# Side-chain replacements in a nanobody against a RelE/ParE family toxin

The target was a type II toxin-antitoxin system RelE/ParE family toxin from Flavobacterium: MARRLIWSVESRNSRKNIFDYWNNRNKSKVYSRKQNLLFNTNLKIVVQLPELGKPTFRKDSKFIIISHFEIIYKITPDEIVVLDIWDTRQKPQDFPIK

The starting nanobody (VHH) was: QVQLQESGGGLVQAGGSLRLSCAASGTIFSINIMGWYRQAPGKERELVASIFRSGLTEYADSVKGRFTISRDNAKNTVYLQMNSLKPEDTAVYYCAVDVNPNGNLGSSYEYWGQGTQVTVSS

Predicted structure:
């Protein structure tokens, strides 16, 4: 059976903050909905081929590029866990920690 | 080019506390993950704690409840507060980061500090 795809609480918050930024800038949810579809489509591929991602200093974690976003995920025997998502078109100060 | 400066190691009695610091400097667009590894003589390097831009933290089971990782994004610095230290915590502690230096997609690289010795005596 394929691994389950799980979004951590933190990654869901990061995604929401990213979409809030673009929704406000664009005055529309169209762009964010399109990007979310790309996330879901590409993460299905990661579930099938989890070693496709680029390495990090964490041995159990890799990242992939989707559009202008980078998504880091952890590989366990049963799950692919999305740990964080980074929008390369936003300055780091636009994503406060906590 | 990124440089890591570690500090806060030293000798401490069992039950004591230390706070490790690691500051990143250089060409930095974003620091995506920060963390601490340790390596005791004759043992494999192990991940102690990590913290993400999102605030997610993860800890090795052996340090949960005793160690706390935090980061200060304004200073590009990660901290490891180590309480209730035990002799088995004796190791060289290495700071590690994943940094995007220029904001380009896929340009994230890992950088490692030189290590700081922590010695916990009985």
């Amino acid at each position: 059976m394929a691994r389950r795809l799980i979004w951590s609480v933190e990654s869901r918050n990061s995604r929401k903050n990213i979409f809030d930024y673009w929704n406000n800038r664009n005055k529309s949810k169209v762009y964010s909905r399109k990007q979310n579809l790309l996330f879901n489509t590409n993460l299905k591929i990661v579930v099938q081929l989890p070693e496709l991602g680029k390495p990090t200093f964490r041995k159990d974690s890799k990242f992939i590029i989707i559009s202008h976003f980078e998504i880091i995920y952890k590989i366990t025997p049963d799950e692919i866990v999305v740990l964080d998502i980074w929008d390369t078109r936003q300055k780091p100060q636009d994503f406060p920690i906590k | 080019q990124v440089q890591l400066q570690e500090s806060g190691g030293g000798l401490v009695q069992a039950g004591g506390s230390l706070r490790l610091s690691c500051a990143a400097s250089g060409t930095i667009f974003s620091i995506n993950i920060m963390g601490w590894y340790r390596q005791a003589p004759g043992k494999e390097r192990e991940l102690v704690a990590s913290i993400f831009r999102s605030g997610l933290t993860e800890y090795a089971d052996s340090v949960k409840g005793r160690f706390t990782i935090s980061r200060d994004n304004a200073k590009n610095t990660v901290y490891l507060q180590m309480n209730s230290l035990k002799p088995e915590d004796t190791a060289v502690y290495y700071c590690a980061v994943d940094v995007n230096p220029n904001g380009n997609l896929g340009s994230s690289y890992e950088y490692w500090g030189q290590g700081t010795q922590v010695t916990v005596s009985s």

The site comprised target strand residues F63, I65, E70, I72, L83, D84 and W86, with loop residues including K54, T56, F57, R58 and T88. All three nanobody CDRs and several framework residues contacted the target. The structures were modeled, so every effect on binding described here is a prediction rather than a measurement.

Numbering is sequential along each chain. Each mutant was built on, and compared with, the best design up to that point, called the template.

## CDR1 and the strand face

S30N ranked worse than the starting design. The CDR1 serine had only grazed target P92, whereas asparagine packed against target W86 and F95. These added contacts did not explain the decline.

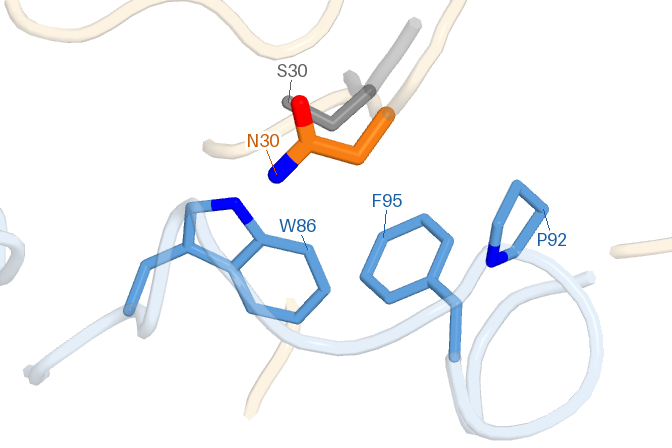
S30N with target W86, P92 and F95; close-ups show the old side chain in gray, the new one in orange and target residues in blue. These views use one predicted model apiece and draw its polar contacts as dashes; the discussion ignores those that don't recur across predictions.

N32R was predicted to be helpful and became the template. Asparagine had rested on target W86, while arginine packed on target F63 and I72 and formed a salt bridge with E70. Its long stem and charged tip probably suited this mixture of hydrophobic and acidic groups. Binder R53 also gained a salt bridge with target D84.

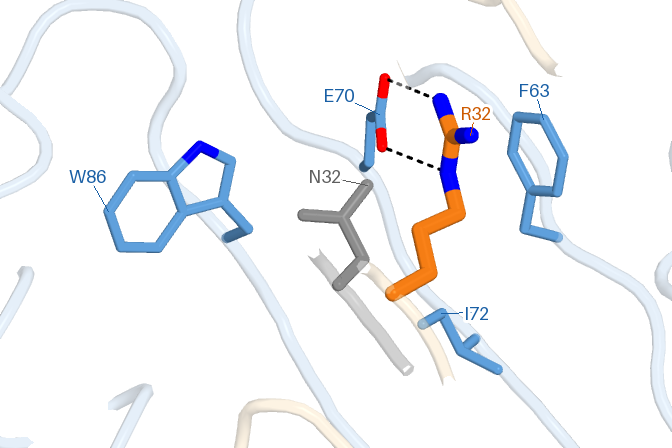
N32R with target F63, E70, I72 and W86.

## The CDR2 flank and the margins of the site

E58D left the ranking about the same and was not kept. The CDR2 glutamate had paired with target R58 and K74 but lay near the like charge of target D60. The shorter aspartate paired with R58 alone, so the lost attraction may have been offset by reduced repulsion.

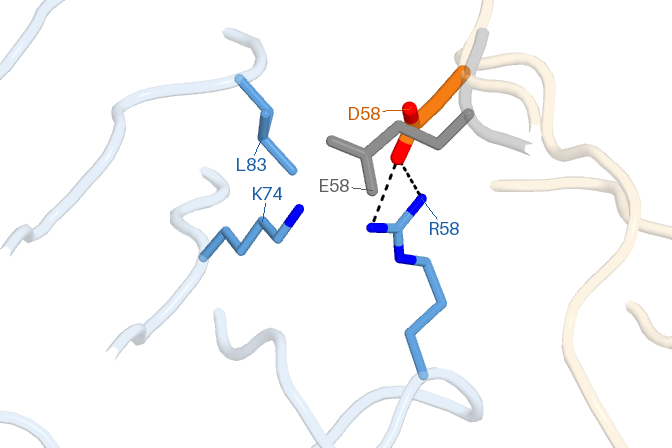
E58D with target R58, K74 and L83.

S30P+P101L+E110L was predicted to be harmful. Proline 30 gained packing on target W86 and P92. In CDR3, position 101 had no stable contact as either residue, and leucine 110 lay against target F57 as glutamate had. Binder F29 lost target P92, and binder E58 lost its salt bridge with target R58, but no single replacement could be blamed.

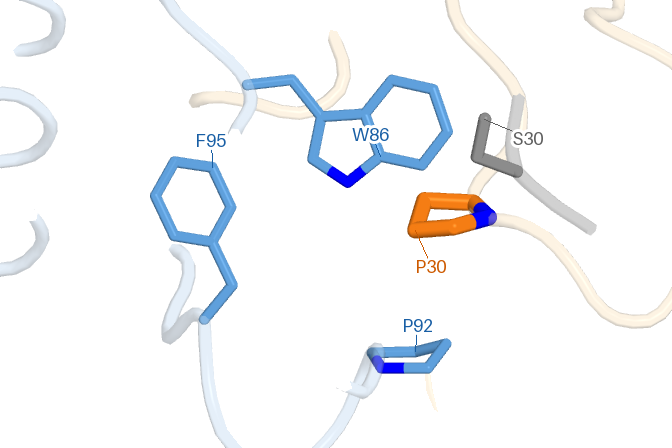
S30P with target W86, P92 and F95.

S30D+N100R also ranked worse. Aspartate 30 only brushed target W86. In CDR3, arginine 100 turned a marginal contact with target E70 into a salt bridge and packed on T88, while binder F29 again lost target P92. With binder R32 already paired to E70, another cation may have offered little. All three position 30 mutants had moved toward target W86 without benefit.

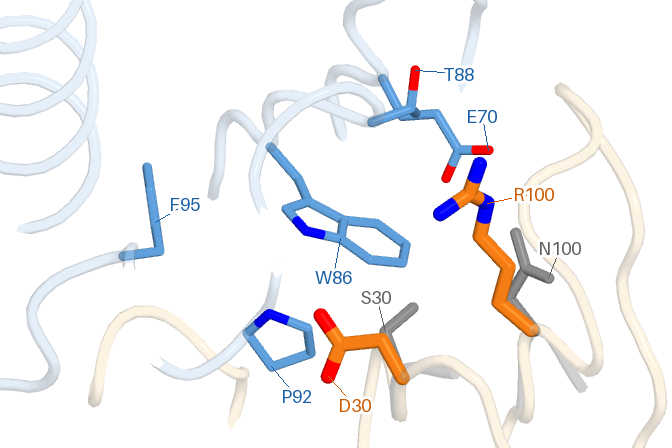
N100R and S30D with target E70, W86, T88, P92 and F95.

## Contacts around the K54–R58 loop

S50D+G106A ranked below the template. In CDR2, aspartate 50 replaced serine's hydrogen bond to target R58 with a salt bridge. In CDR3, alanine 106 packed on target K54 but lacked glycine's backbone hydrogen bond to target E70. Framework Y37 also lost its contacts with target F57, and these losses may have outweighed the new charge pair.

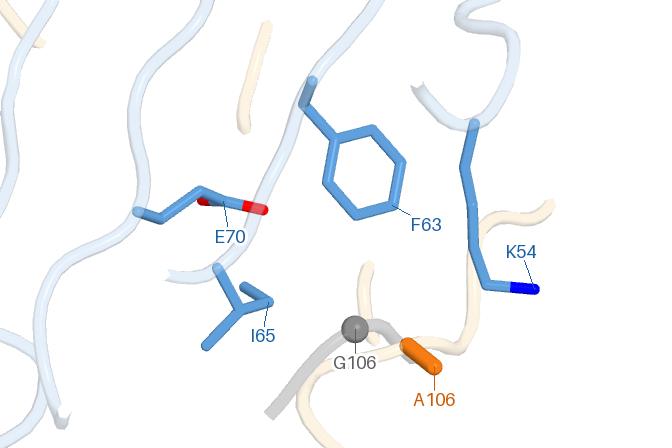
G106A with target K54, F63, I65 and E70.

L56E+G106F was predicted to be very harmful. The CDR2 glutamate kept leucine's packing on target E10 and L83 and added a hydrogen bond to S8, but placing a carboxylate beside an acid and a hydrophobic side chain was plausibly costly. Phenylalanine 106 packed on target K54 and I65 without the backbone bond to E70. Either replacement could have contributed.

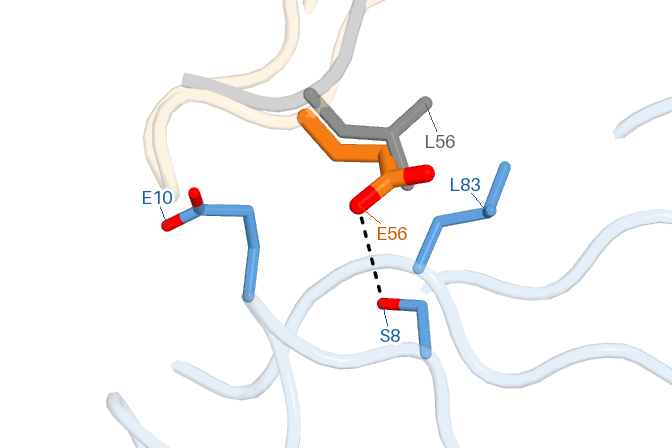
L56E with target S8, E10 and L83.

I33E ranked far worse. The CDR1 isoleucine had packed on target T56, F57 and R58. Glutamate formed a salt bridge with R58 but lost T56, and binder Y37 lost its hydrogen bond to the target F57 backbone. In this pose, the salt bridge apparently did not repay the cost of partly burying a charge.

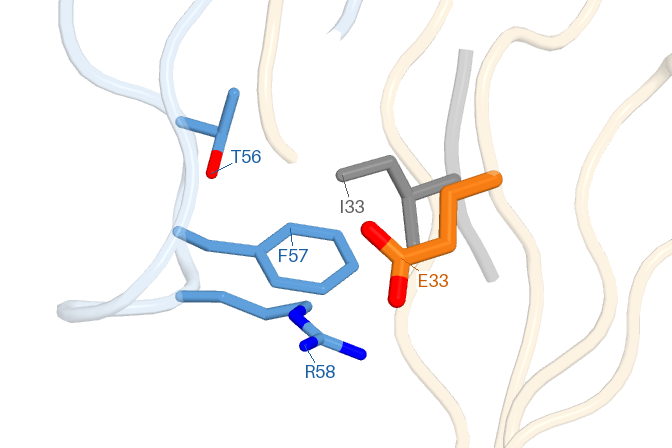
I33E with target T56, F57 and R58.

F29L+G55R+D98L was predicted to be harmful. In CDR1, leucine 29 lost phenylalanine's contact with target P92. In CDR2, glycine 55 had grazed target E10, whereas arginine lay against the like-charged target K98. In CDR3, leucine 98 kept aspartate's packing on target T56 and F57 and added F63. Binder G106 also lost its bond to target E70, leaving several possible causes.

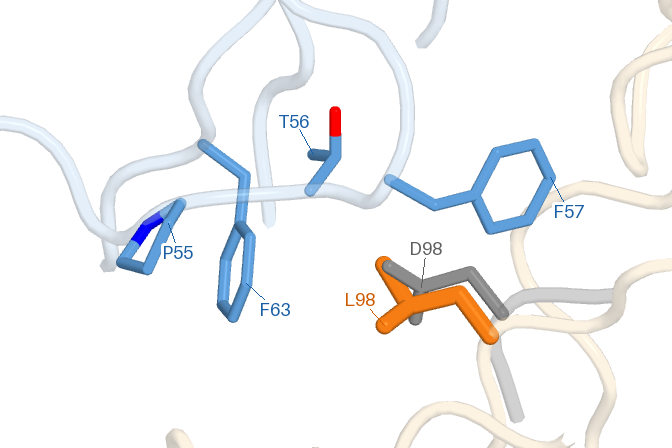
D98L with target P55, T56, F57 and F63.

I33E+M34A+G106T ranked better and became the new template. The pose shifted, and glutamate 33 now packed on target T56 and F57 and hydrogen-bonded to the F57 backbone, with no bridge to R58. Position 34 barely reached target F57 as either methionine or alanine. Threonine 106 packed on target I65, and its backbone bonded to target K54 instead of E70. Framework L47 gained target F57 and binder F52 gained target T56, although the F29 contact and the Y37 hydrogen bond were lost.

Since I33E alone had ranked far worse, the accompanying replacements presumably allowed a pose that accommodated the glutamate. Their separate contributions were not resolved.

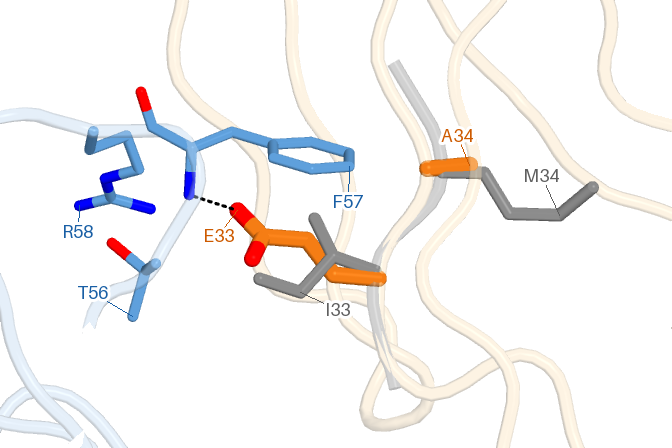
I33E and M34A with target T56, F57 and R58, the old binder laid onto the new pose.

## The CDR3 tip and the CDR2 hairpin

L105F ranked worse. The CDR3 leucine had packed on target T88, and phenylalanine moved to target H68 instead. The rigid ring may have fitted this edge of the site less well.

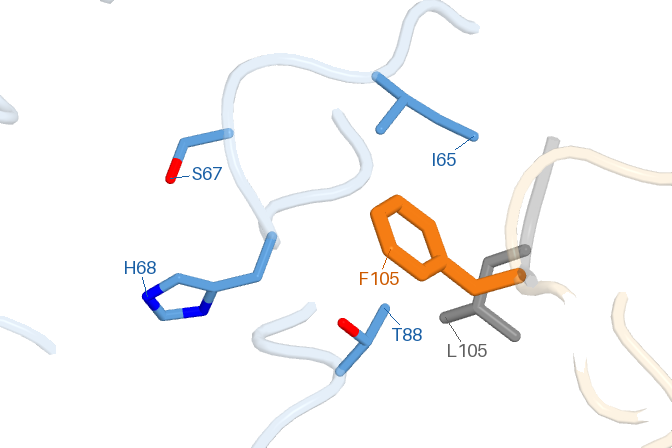
L105F with target I65, S67, H68 and T88.

L56M+L105P was predicted to be strongly harmful. Methionine 56 kept leucine's contact with target L83 and added I72, while proline 105 traded target T88 for I65. Nothing in these contacts accounted for so large a decline.

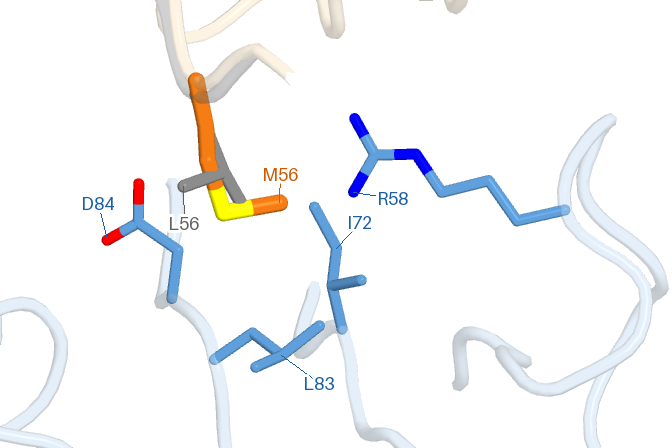
L56M with target R58, I72, L83 and D84.

S54G+D98L+L105P was predicted to be harmless, but the template stayed unchanged. In CDR2, glycine 54 gave up serine's hydrogen bond to target D84 and its packing on W86, retaining only faint contact. Leucine 98 added target T56 to its F57 contact, and proline 105 again moved to target I65. Proline was thus tolerated in this combination, although opposing effects may have canceled.

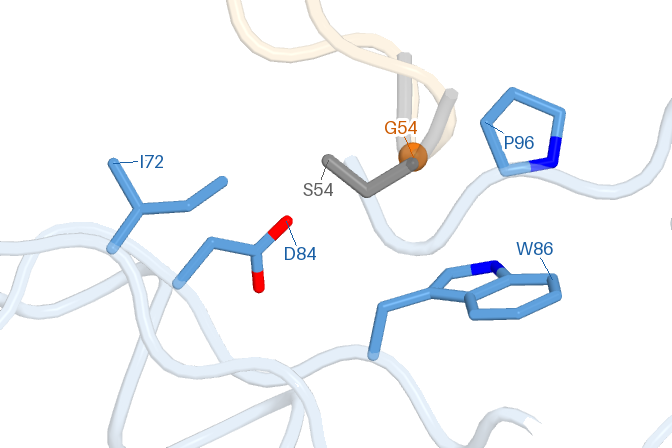
S54G with target I72, D84, W86 and P96.

E33T+E58D+L105P ranked far worse. It could not be placed reliably on the target, so its contacts were unknown. In the template, binder E33 had bonded to the target F57 backbone, E58 had paired with target R58, and L105 had packed on target T88. Because the other two replacements had each appeared in a neutral mutant, shortening residue 33 was a plausible but unproven cause.

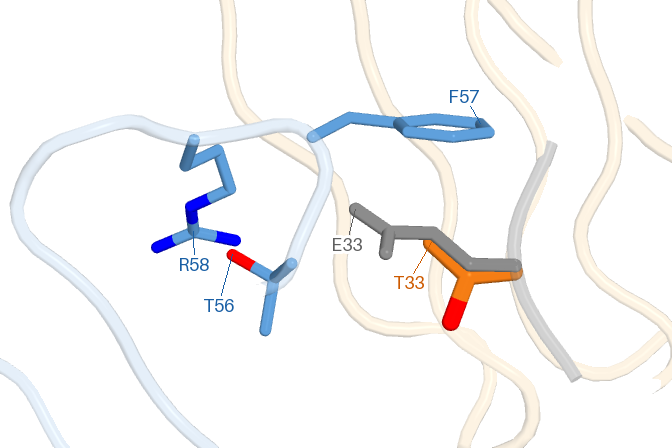
E33T with target T56, F57 and R58, the mutant laid onto the earlier design's pose.

F52W+L56P also ranked far worse, with no dependable pose. In CDR2, phenylalanine 52 had packed among target T56, R58 and I72, and leucine 56 on target L83. Tryptophan may have been too bulky, or proline may have distorted the hairpin. Every mutant that replaced binder L56 had fallen sharply, though always with another replacement present.

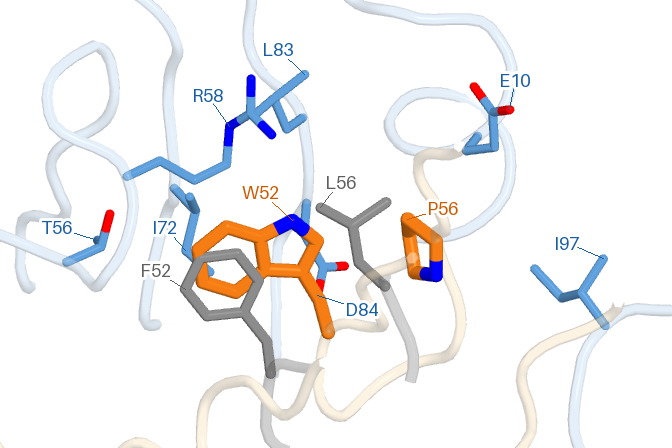
F52W and L56P with target E10, T56, R58, I72, L83, D84 and I97.

S54G+E58D was predicted to be helpful and was kept. Glycine 54 again lost the hydrogen bond to target D84 and only grazed W86, while aspartate 58 preserved the packing and salt bridge with target R58. Binder L56 gained target I72, and F52 lost target R58. A more flexible turn may have let CDR2 settle better, but E58D had been tested alone only in the earlier pose, so neither replacement could take sole credit.

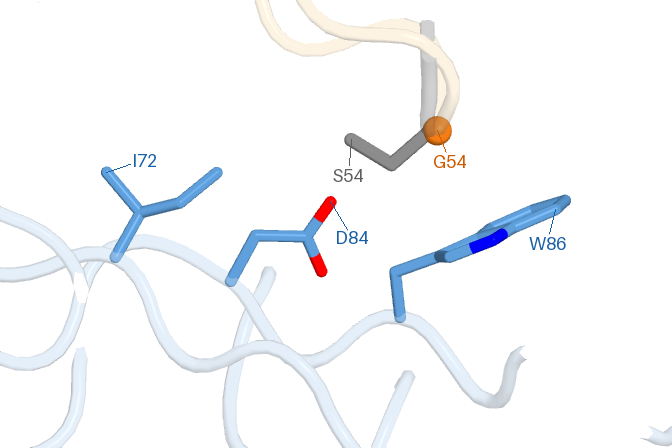
S54G with target I72, D84 and W86.

## The resulting interface

The best design carried N32R+I33E+M34A+S54G+E58D+G106T. It ranked far better than the start, and its interface was predicted with confidence.

Its sequence was: QVQLQESGGGLVQAGGSLRLSCAASGTIFSIREAGWYRQAPGKERELVASIFRGGLTDYADSVKGRFTISRDNAKNTVYLQMNSLKPEDTAVYYCAVDVNPNGNLTSSYEYWGQGTQVTVSS

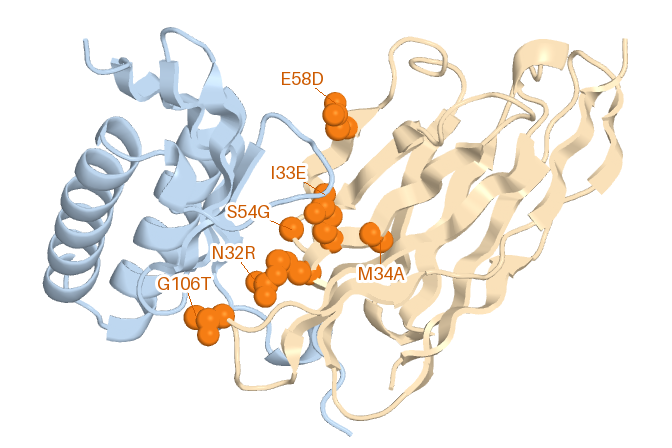
The whole complex, with the target in pale blue, the binder in pale orange and side chains that differ from the start as orange spheres.

The predictions favored close packing around target F57, supplied by binder E33, L47, A96, D98 and E110, with E33 also bonding to its backbone. That glutamate was favored only in the shifted pose, together with A34 and T106.

They also favored complementary charges. Arginine at binder position 32 paired with target E70 and packed on F63, and binder R53 paired with the same acid while covering target W86. A carboxylate at binder position 58 met target R58.

The hydrophobic strand residues were best served by moderately sized nonpolar side chains: binder F52 on target I72, L56 on target I72 and L83, and L105 on target I65 and T88. Binder T106 supplied a backbone bond to target K54, and glycine suited position 54 alongside D58.

The predictions argued against asparagine at binder position 30, phenylalanine at 105 and an isolated glutamate at 33. Less certainly, because these came in combinations, they disfavored replacing F52, L56 or the established E33, and adding salt bridges to target R58 or E70 at the expense of existing contacts.